Student: The target is NAD(P)H-quinone oxidoreductase subunit O from Acaryochloris marina: MAVKKGSLVRIVPEKFENSVEAKASDRRLPPYVFEGTGEVLEIKGDYAQIQFRVPVPTVWLRVDQLEAA

The starting antibody Fv is: VH: EVQLVQSGAEVKKPGSSVKVSCKASGGTFSNYAFSWVRQAPGQGLEWMGAIYPFLGFTNYAQKFQGRVTITADESTSTAYMELSSLRSEDTAVYYCARIHASNPALAYWGQGTLVTVSS VL: NFMLTQPHSVSESPGKTVTISCTRSSGSIRRYPVQWYQQRPGSAPTTVIYEGSKRYSGVPDRFSGSIDSSSNSASLTISGLKTEDEADYYCQSSDYSSLYTIFGGGTKLTVL

The predicted pose of the binder on its target:
């Protein structure tokens, strides 16, 4: 299913772990990204703005690392 | 499971400061946000602020901005709340509470710390 | 920011049903999770309901939560009231733009 504004999503850890960003070892996502689901607020290019259920700052994640929850 | 154990009751003079500790056991300390909530006698719950150790930032309720400092020590799994320039209306029970990583509940609460401000 | 408004007090007899409301002043109540906490005198609050309707571990089935989009409110319903249910009840949600935690004013439940 396509990820769009309003979708509930979860990161696919393997797709992040295999990315160029993660392999540089200086790229870390907040731990709550891997433990919860979030809602897509906005999409800009290859990135989606995600609001998690916990009251934390939004995170911009690559669309290709997300799946429907 | 997860326990939050707070420091003991304190009696303070107006104008002084108090620092309350909240030691977490069980679970990974840095993965969670810790909130401080107070309750004056006969009153409701009042959120003071939170610390997000994994993000390296704190967020304070506007009412307490400038008087409250919330910190965390990951090596001891302890969160702290310091309230300065104490007044009699700061007499309250101060709670720490931790949110769950995957849902928004303040799932774990400390036992509370009574702080009494009197001359 | 928004406010959560609760009745100051409610009372009902043992065995009956009570509903405590929590009305959100702005923004949709359905969009953001609502929690309910129970606080007995002299004790820390405990979680009863999270995410509007989910019972926290160990909470009896007679506690239920619901969301009504038309009145922009959440409700905590306690059926089969018992004297041990006498407590203060708080609803809570978050303002996800400011990251503030917002509590309702609390409702004192008396079981007569």
């Amino acid at each position: 299913m396509a990820v769009k504004k309003g979708s509930l999503v979860r990161i696919v850890p393997e797709k992040f772990e295999n990315s160029v960003e993660a392999k540089a070892s200086d790229r870390r996502l907040p731990p709550y990204v891997f433990e919860g689901t979030g809602e897509v607020l906005e999409i800009k290019g290859d990135y989606a703005q995600i609001q998690f259920r916990v009251p934390v700052p939004t995170v911009w994640l690559r669309v290709d690392q997300l799946e429907a929850a | 499971e997860v326990q939050l154990v707070q420091s003991g009751a304190e009696v303070k003079k107006p104008g002084s400061s108090v620092k309350v500790s909240c030691k977490a056991s069980g679970g990974t300390f840095s993965n969670y946000a810790f909130s401080w909530v107070r309750q004056a006698p006969g009153q409701g719950l009042e959120w003071m602020g939170a610390i997000y150790p994994f993000l390296g930032f704190t967020n304070y309720a506007q009412k307490f901005q400038g008087r409250v400092t919330i910190t965390a020590d990951e090596s001891t799994s302890t969160a702290y709340m310091e309230l300065s320039s104490l007044r009699s209306e700061d007499t309250a029970v101060y709670y720490c509470a931790r949110i769950h990583a995957s849902n928004p509940a303040l799932a774990y609460w400390g036992q509370g710390t009574l702080v009494t401000v009197s001359s | 920011n928004f406010m959560l408004t609760q009745p100051h007090s409610v009372s009902e007899s043992p065995g009956k049903t009570v509903t405590i409301s929590c009305t959100r002043s702005s923004g949709s109540i359905r969009r953001y999770p609502v929690q309910w906490y129970q606080q007995r005198p002299g004790s820390a609050p405990t979680t009863v309901i999270y995410e509007g309707s989910k019972r926290y571990s160990g909470v009896p089935d007679r506690f239920s939560g619901s969301i009504d989009s038309s009145s922009n409110s959440a409700s905590l319903t306690i059926s089969g009231l018992k004297t041990e249910d006498e407590a203060d009840y708080y609803c809570q949600s978050s303002d996800y733009s400011s990251l503030y935690t917002i509590f309702g004013g609390g409702t004192k439940l008396t079981v007569l």

All structures and binding outcomes here are predictions, untested by experiment.

Numbering each chain sequentially, the first variant is heavy-chain (HC) Leu55Ile with light-chain (LC) Tyr96Phe/Leu99Arg. HC Leu55 touches target Pro30 and Pro57, and LC Leu99 target Val56 and Pro57. LC Tyr96 lies along target Gln51 and Arg53 through Pro55, hydrogen bonding to Arg53's backbone. What happens?

Tutor: Computed binding stays level, so the starting design remains our template. LC Phe96 lacks the hydroxyl and loses that bond, while LC Arg99 adds target Pro55 and HC Ile55 trades target Pro57 for Val56. Gains may offset losses.

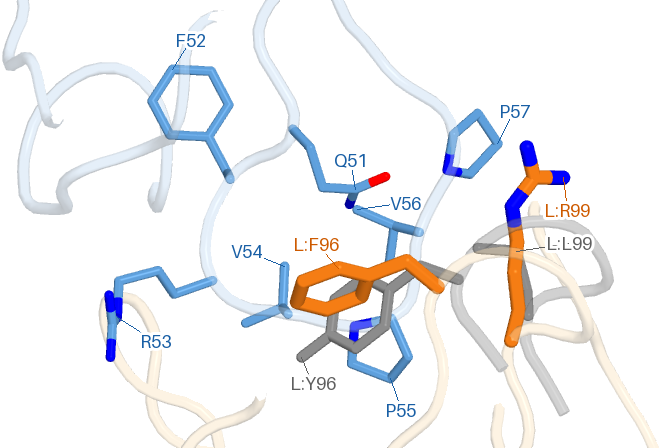
LC Tyr96Phe/Leu99Arg beside target Gln51 through Pro57, with old side chains gray, new ones orange and target residues blue. Each close-up shows one of several predicted models, with close polar atoms joined by dashes; the discussion ignores those that don't recur across predictions.

Student: What about HC Phe54Glu with LC Tyr32Val/Pro33Trp? HC Phe54 rests on target Pro30, Pro31 and Tyr32, while the LC pair graze target Gln51 and Arg53.

Tutor: It ties with the template, which stays. HC Glu54 retains only target Pro30, but LC Trp33 reaches target Leu8 and Arg53, perhaps compensating.

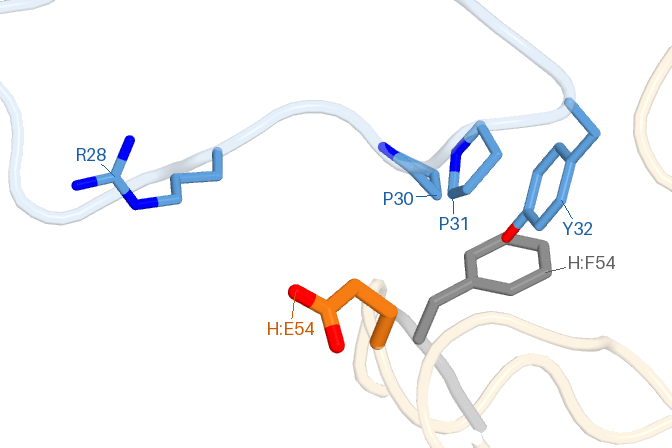
HC Phe54Glu near target Pro30, Pro31 and Tyr32.

Student: And HC Phe54Tyr/Leu55Ile with LC Pro33Gly? The old HC pair cover target Pro30 through Tyr32 and Pro57, and LC Pro33 brushes target Arg53.

Tutor: Predicted affinity increases, and this becomes the template. HC Tyr54 sits on target Pro30 and Pro31, HC Ile55 meets target Pro30 and Val56, and LC Gly33 makes no lasting contact. The fit against this nonpolar surface may improve, but these contacts cannot single out a cause.

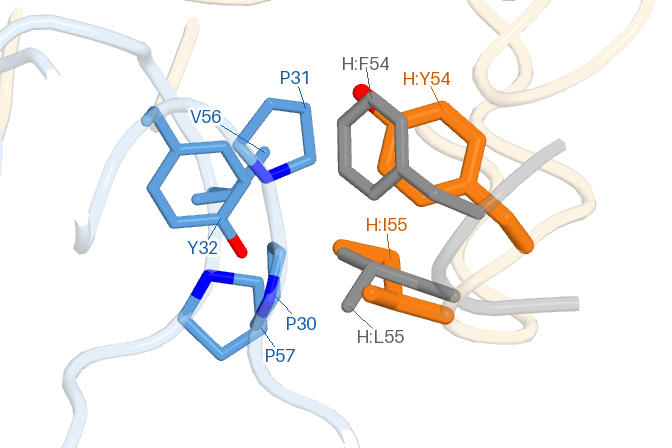
HC Phe54Tyr/Leu55Ile with target Pro30, Pro31, Tyr32, Val56 and Pro57.

Student: HC Pro104, in CDR-H3, only skims target Arg53, Val54 and Pro55. What does Pro104Ala do?

Tutor: Computed binding goes up, and the change is kept. HC Ala104 forms a backbone hydrogen bond with the backbone of target Arg53. Removing proline frees an amide hydrogen and relaxes the loop, either of which could help.

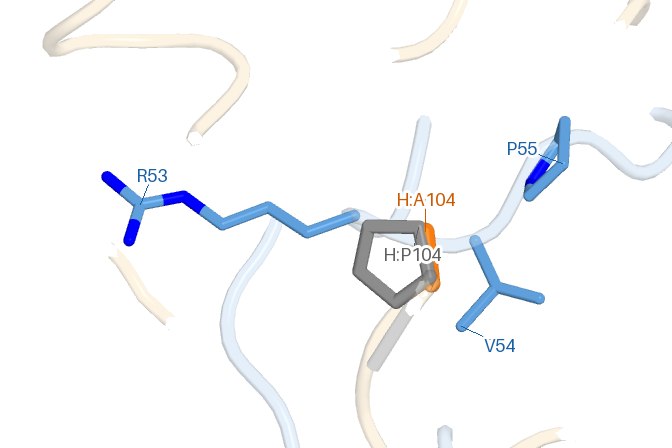
HC Pro104Ala beside target Arg53, Val54 and Pro55.

Student: LC Arg31, in CDR-L1, forms a salt bridge with target Glu39, and its backbone bonds to target Arg53. How does Arg31Glu fare?

Tutor: Predicted affinity hardly moves, so the template stands. LC Glu31 keeps the backbone bond but puts a negative charge near target Glu39. The salt bridge apparently contributes little overall.

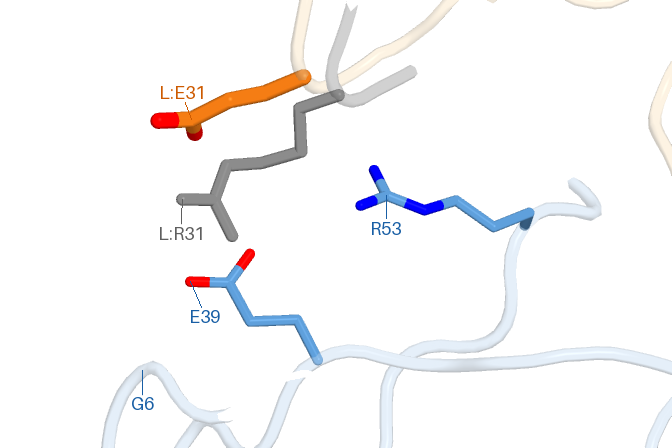
LC Arg31Glu with target Gly6, Glu39 and Arg53.

Student: Suppose that same partner of target Glu39 becomes serine, LC Arg31Ser?

Tutor: That is slightly superior by the score and joins the template. LC Ser31 has no stable target contact, while LC Glu51 gains a salt bridge to target Arg53. A small side chain may let its neighbors settle better.

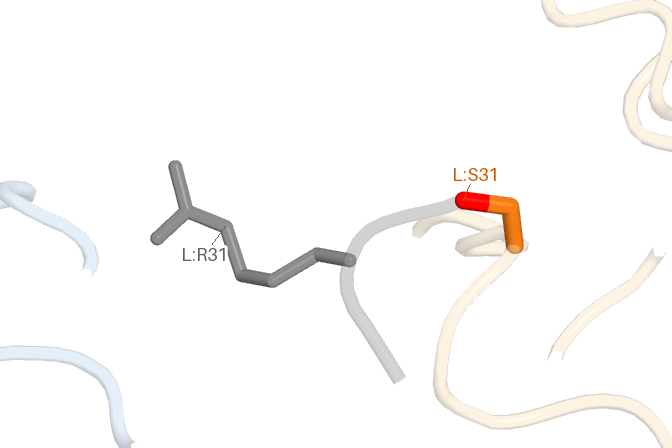
LC Arg31Ser, with the earlier binder superimposed on the new pose.

Student: LC Arg30 also pairs with target Glu39. What follows from Arg30Glu?

Tutor: The score is about even, and arginine stays. LC Glu30 no longer engages the target, so this salt bridge also looks dispensable.

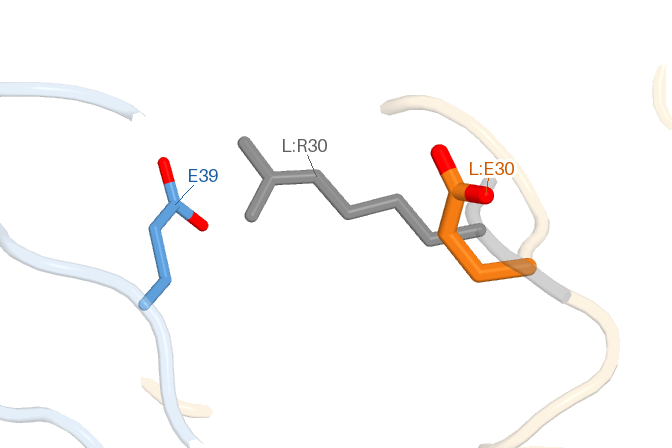
LC Arg30Glu and target Glu39.

Student: Next is LC Ser31Arg/Tyr96Leu/Leu99Tyr. LC Ser31 is free of the target. In CDR-L3, LC Tyr96 touches target Gln51, Arg53 and Pro55, and LC Leu99 covers target Pro55 through Pro57.

Tutor: Computed binding goes down. LC Arg31 regains target Glu39 and LC Tyr99 keeps leucine's partners, but LC Leu96 loses both the packing and the hydrogen bond with target Arg53. That loss is a plausible cause, though the changes come together.

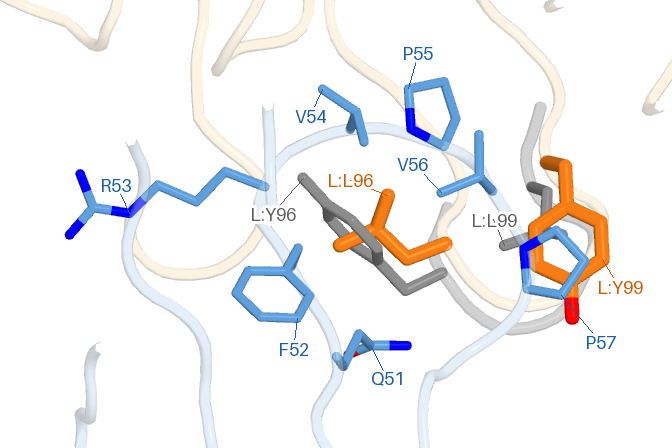
LC Tyr96Leu/Leu99Tyr along target Gln51 through Pro57.

Student: HC Ala101 touches target Pro31 and shares a backbone hydrogen bond with target Tyr32. What about Ala101Val?

Tutor: Predicted affinity is essentially unchanged, and alanine stays. HC Val101 contacts target Pro31 and Glu35 without that bond, so extra packing may balance its loss.

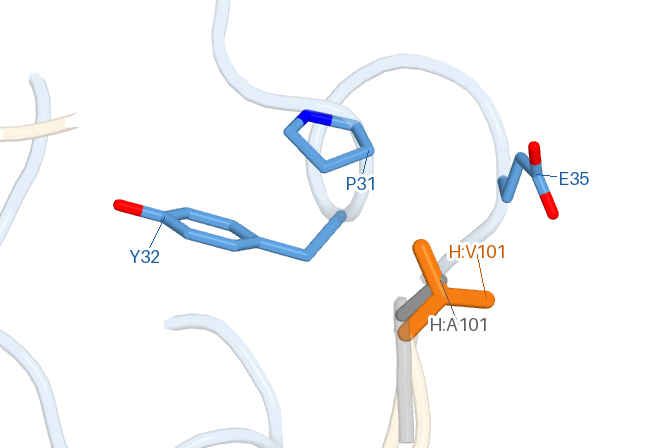
HC Ala101Val beside target Pro31, Tyr32 and Glu35.

Student: HC Asn103 makes only glancing contact with target Arg53 and Val54. How about Asn103Phe?

Tutor: The variant is inferior by the score. The ring engages those residues no more closely, and contacts elsewhere shift both ways. They offer no clear explanation, though leaving a hydrophobic ring unburied could be costly.

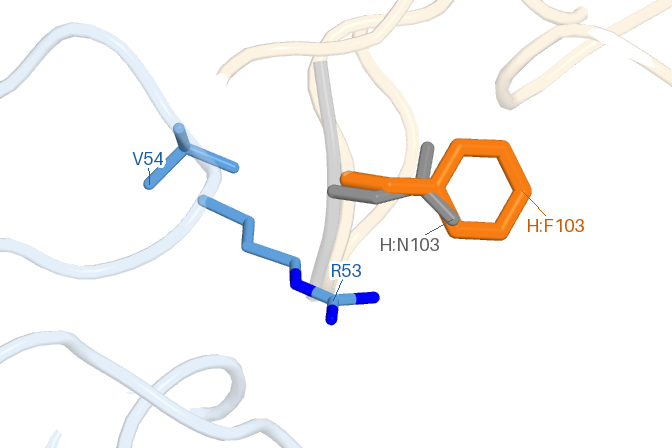
HC Asn103Phe near target Arg53 and Val54.

Student: Consider HC Tyr52Ile/Ala101Ile/Ser102Phe. HC Tyr52 lies against target Val54 and Val56, HC Ala101 against target Pro31 and Tyr32, and HC Ser102 against target Glu35.

Tutor: Predicted affinity decreases sharply, and the antibody cannot be placed reliably on the target. Losing a ring while enlarging two CDR-H3 residues may spoil the fit, but no single change can be blamed.

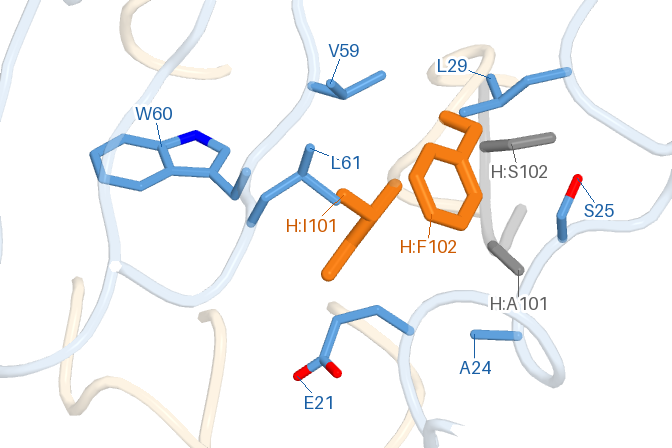
HC Ala101Ile/Ser102Phe, with the earlier binder overlaid on the new pose, near target Glu21, Ala24, Ser25 and Trp60.

Student: HC Tyr54, in CDR-H2, now covers target Pro30, Pro31 and Tyr32. What does Tyr54Leu give?

Tutor: Computed binding goes down. HC Leu54 touches target Arg28 and Pro30, giving up Pro31 and Tyr32. A flat aromatic ring probably suits the prolines better than a branched side chain.

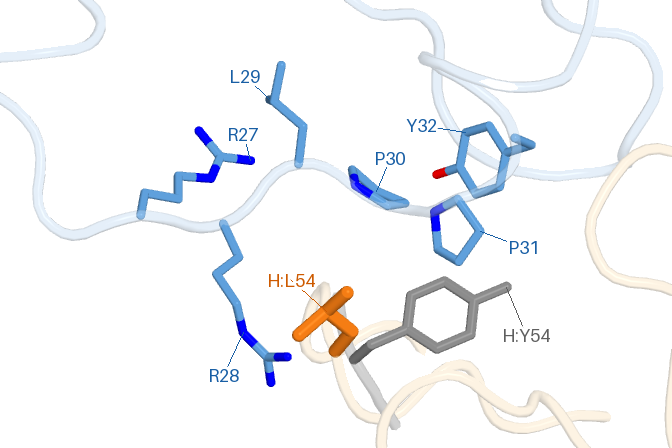
HC Tyr54Leu with target Arg27 through Tyr32.

Student: And HC Ala101Val/Asn103Gly with LC Tyr96Leu? The alanine meets target Pro31 and Tyr32, the asparagine grazes target Arg53 and Val54, and the tyrosine spans target Gln51, Arg53 and Pro55.

Tutor: By the score, this is inferior to the template. Both HC positions keep their contacts, whereas LC Leu96 again lets go of target Arg53, making it the likeliest cause.

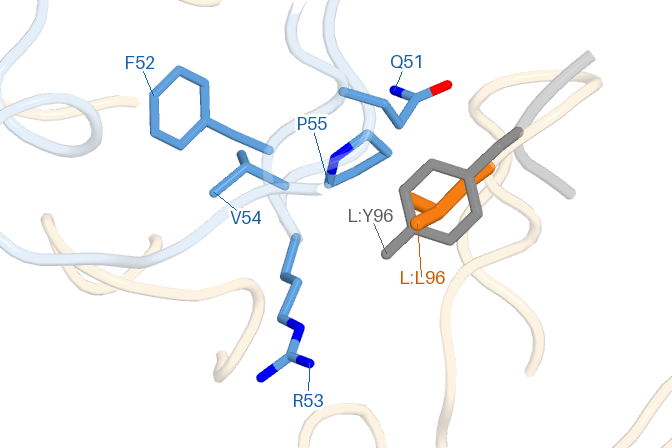
LC Tyr96Leu beside target Gln51 through Pro55.

Student: HC Tyr54Phe removes just the hydroxyl from the ring on target Pro30, Pro31 and Tyr32. Does it matter?

Tutor: Predicted affinity decreases slightly. HC Phe54 touches the same residues, so its contacts don't explain the gap. The result does suggest that tyrosine supplied some of the earlier gain.

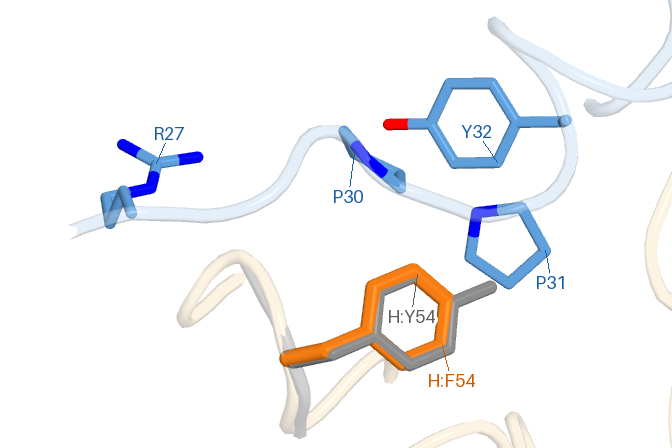
HC Tyr54Phe near target Arg27, Pro30, Pro31 and Tyr32.

Student: What of LC Tyr96Ser, replacing the side chain that lies on target Gln51, Arg53 and Pro55?

Tutor: Computed binding goes down. LC Ser96 makes no consistent contact, probably being too short. LC Tyr32 picks up target Gln51 and Val54, evidently without making up the difference.

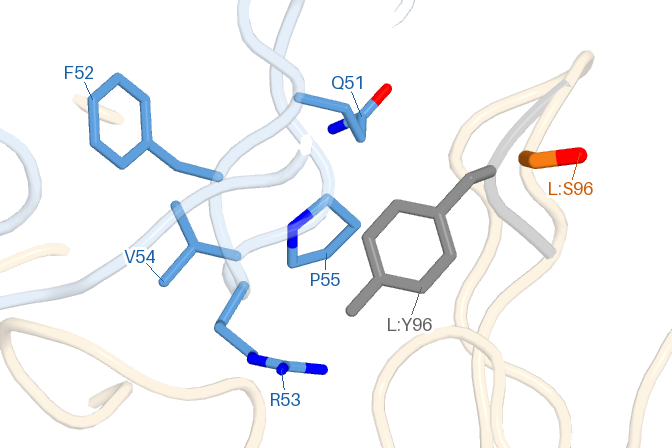
LC Tyr96Ser with target Gln51 through Pro55.

Student: And LC Tyr96Leu alone, starting from those same contacts?

Tutor: Predicted affinity decreases here too. Leucine keeps target Gln51 and Pro55 but neither presses against Arg53 nor bonds to its backbone. Hydrophobic bulk seems insufficient, and this change could account for both earlier setbacks that include it.

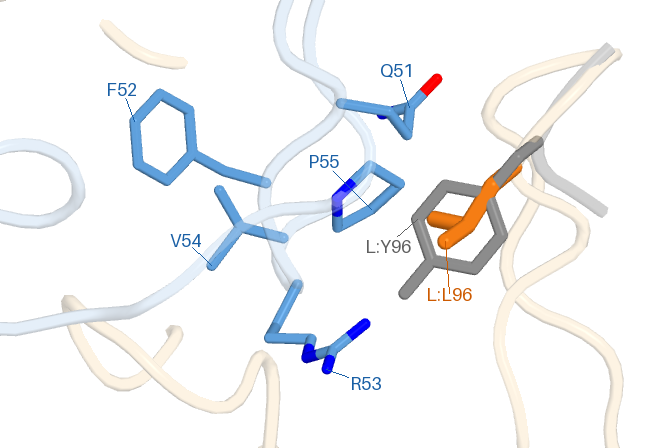
LC Tyr96Leu against target Gln51, Arg53 and Pro55.

Student: How does HC Ile55Asp/Phe57Leu/Asn103Trp do? HC Ile55 contacts target Pro30 and Val56, HC Phe57 covers target Val56 and Pro57, and HC Asn103 skims target Arg53 and Val54.

Tutor: It is far inferior by the score, with no trustworthy arrangement of the complex. Charge on a nonpolar patch, a lost ring and added CDR-H3 bulk could each contribute.

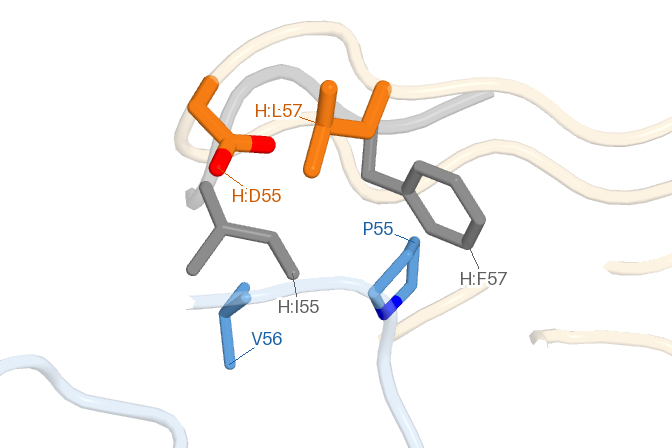
HC Ile55Asp/Phe57Leu near target Pro55 and Val56, with the earlier binder overlaid on the new pose.

Student: What about HC Phe57Ser with LC Tyr32Lys/Tyr96Trp? HC Phe57 rests on target Val56 and Pro57. LC Tyr32 hydrogen bonds to target Glu39 and touches Arg53, and LC Tyr96 holds target Gln51, Arg53 and Pro55.

Tutor: Computed binding goes down steeply, leaving the binding geometry uncertain. Replacing these aromatic residues together probably disrupts too much packing, though their shares are unknown.

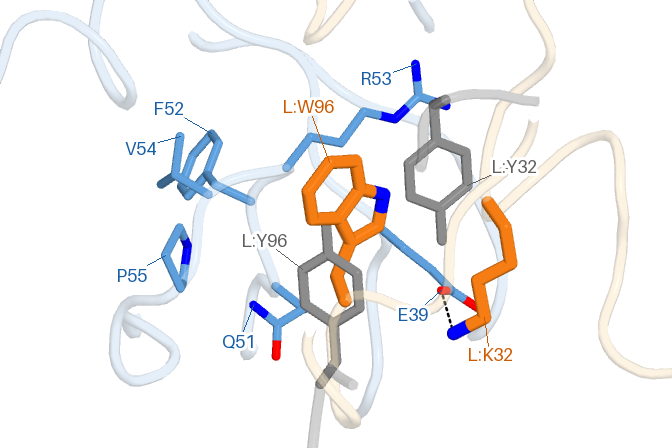
LC Tyr32Lys/Tyr96Trp with target Glu39 and Gln51 through Pro55.

Student: Which design is best overall?

Tutor: The template carrying HC Phe54Tyr/Leu55Ile/Pro104Ala and LC Arg31Ser/Pro33Gly. It is far superior to the start by the score, with a moderately confident predicted interface. Its sequence is: VH: EVQLVQSGAEVKKPGSSVKVSCKASGGTFSNYAFSWVRQAPGQGLEWMGAIYPYIGFTNYAQKFQGRVTITADESTSTAYMELSSLRSEDTAVYYCARIHASNAALAYWGQGTLVTVSS VL: NFMLTQPHSVSESPGKTVTISCTRSSGSIRSYGVQWYQQRPGSAPTTVIYEGSKRYSGVPDRFSGSIDSSSNSASLTISGLKTEDEADYYCQSSDYSSLYTIFGGGTKLTVL

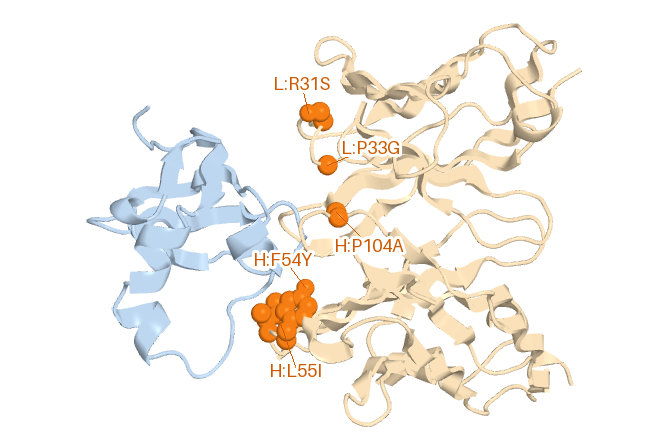
The final complex, with the target pale blue, the binder pale orange and side chains that differ from the start as orange spheres.

Student: So what does this target want from a binder?

Tutor: The predictions favor aromatic and nonpolar side chains over two proline-containing stretches. Target Pro30 through Tyr32 prefers a ring at HC 54, with tyrosine slightly ahead of phenylalanine. Target Gln51 through Pro57 favors tyrosine at LC 96, which combines packing with a hydrogen bond to Arg53's backbone. HC Tyr52, Ile55 and Phe57 and LC Leu99 complete that cover, though none is changed alone.

The predictions also favor alanine over proline at HC 104 and, slightly, serine at LC 31, while salt bridges to target Glu39 seem optional. They argue against leucine at HC 54, leucine or serine at LC 96, phenylalanine at HC 103, and combinations that strip out interface rings while adding bulk or charge.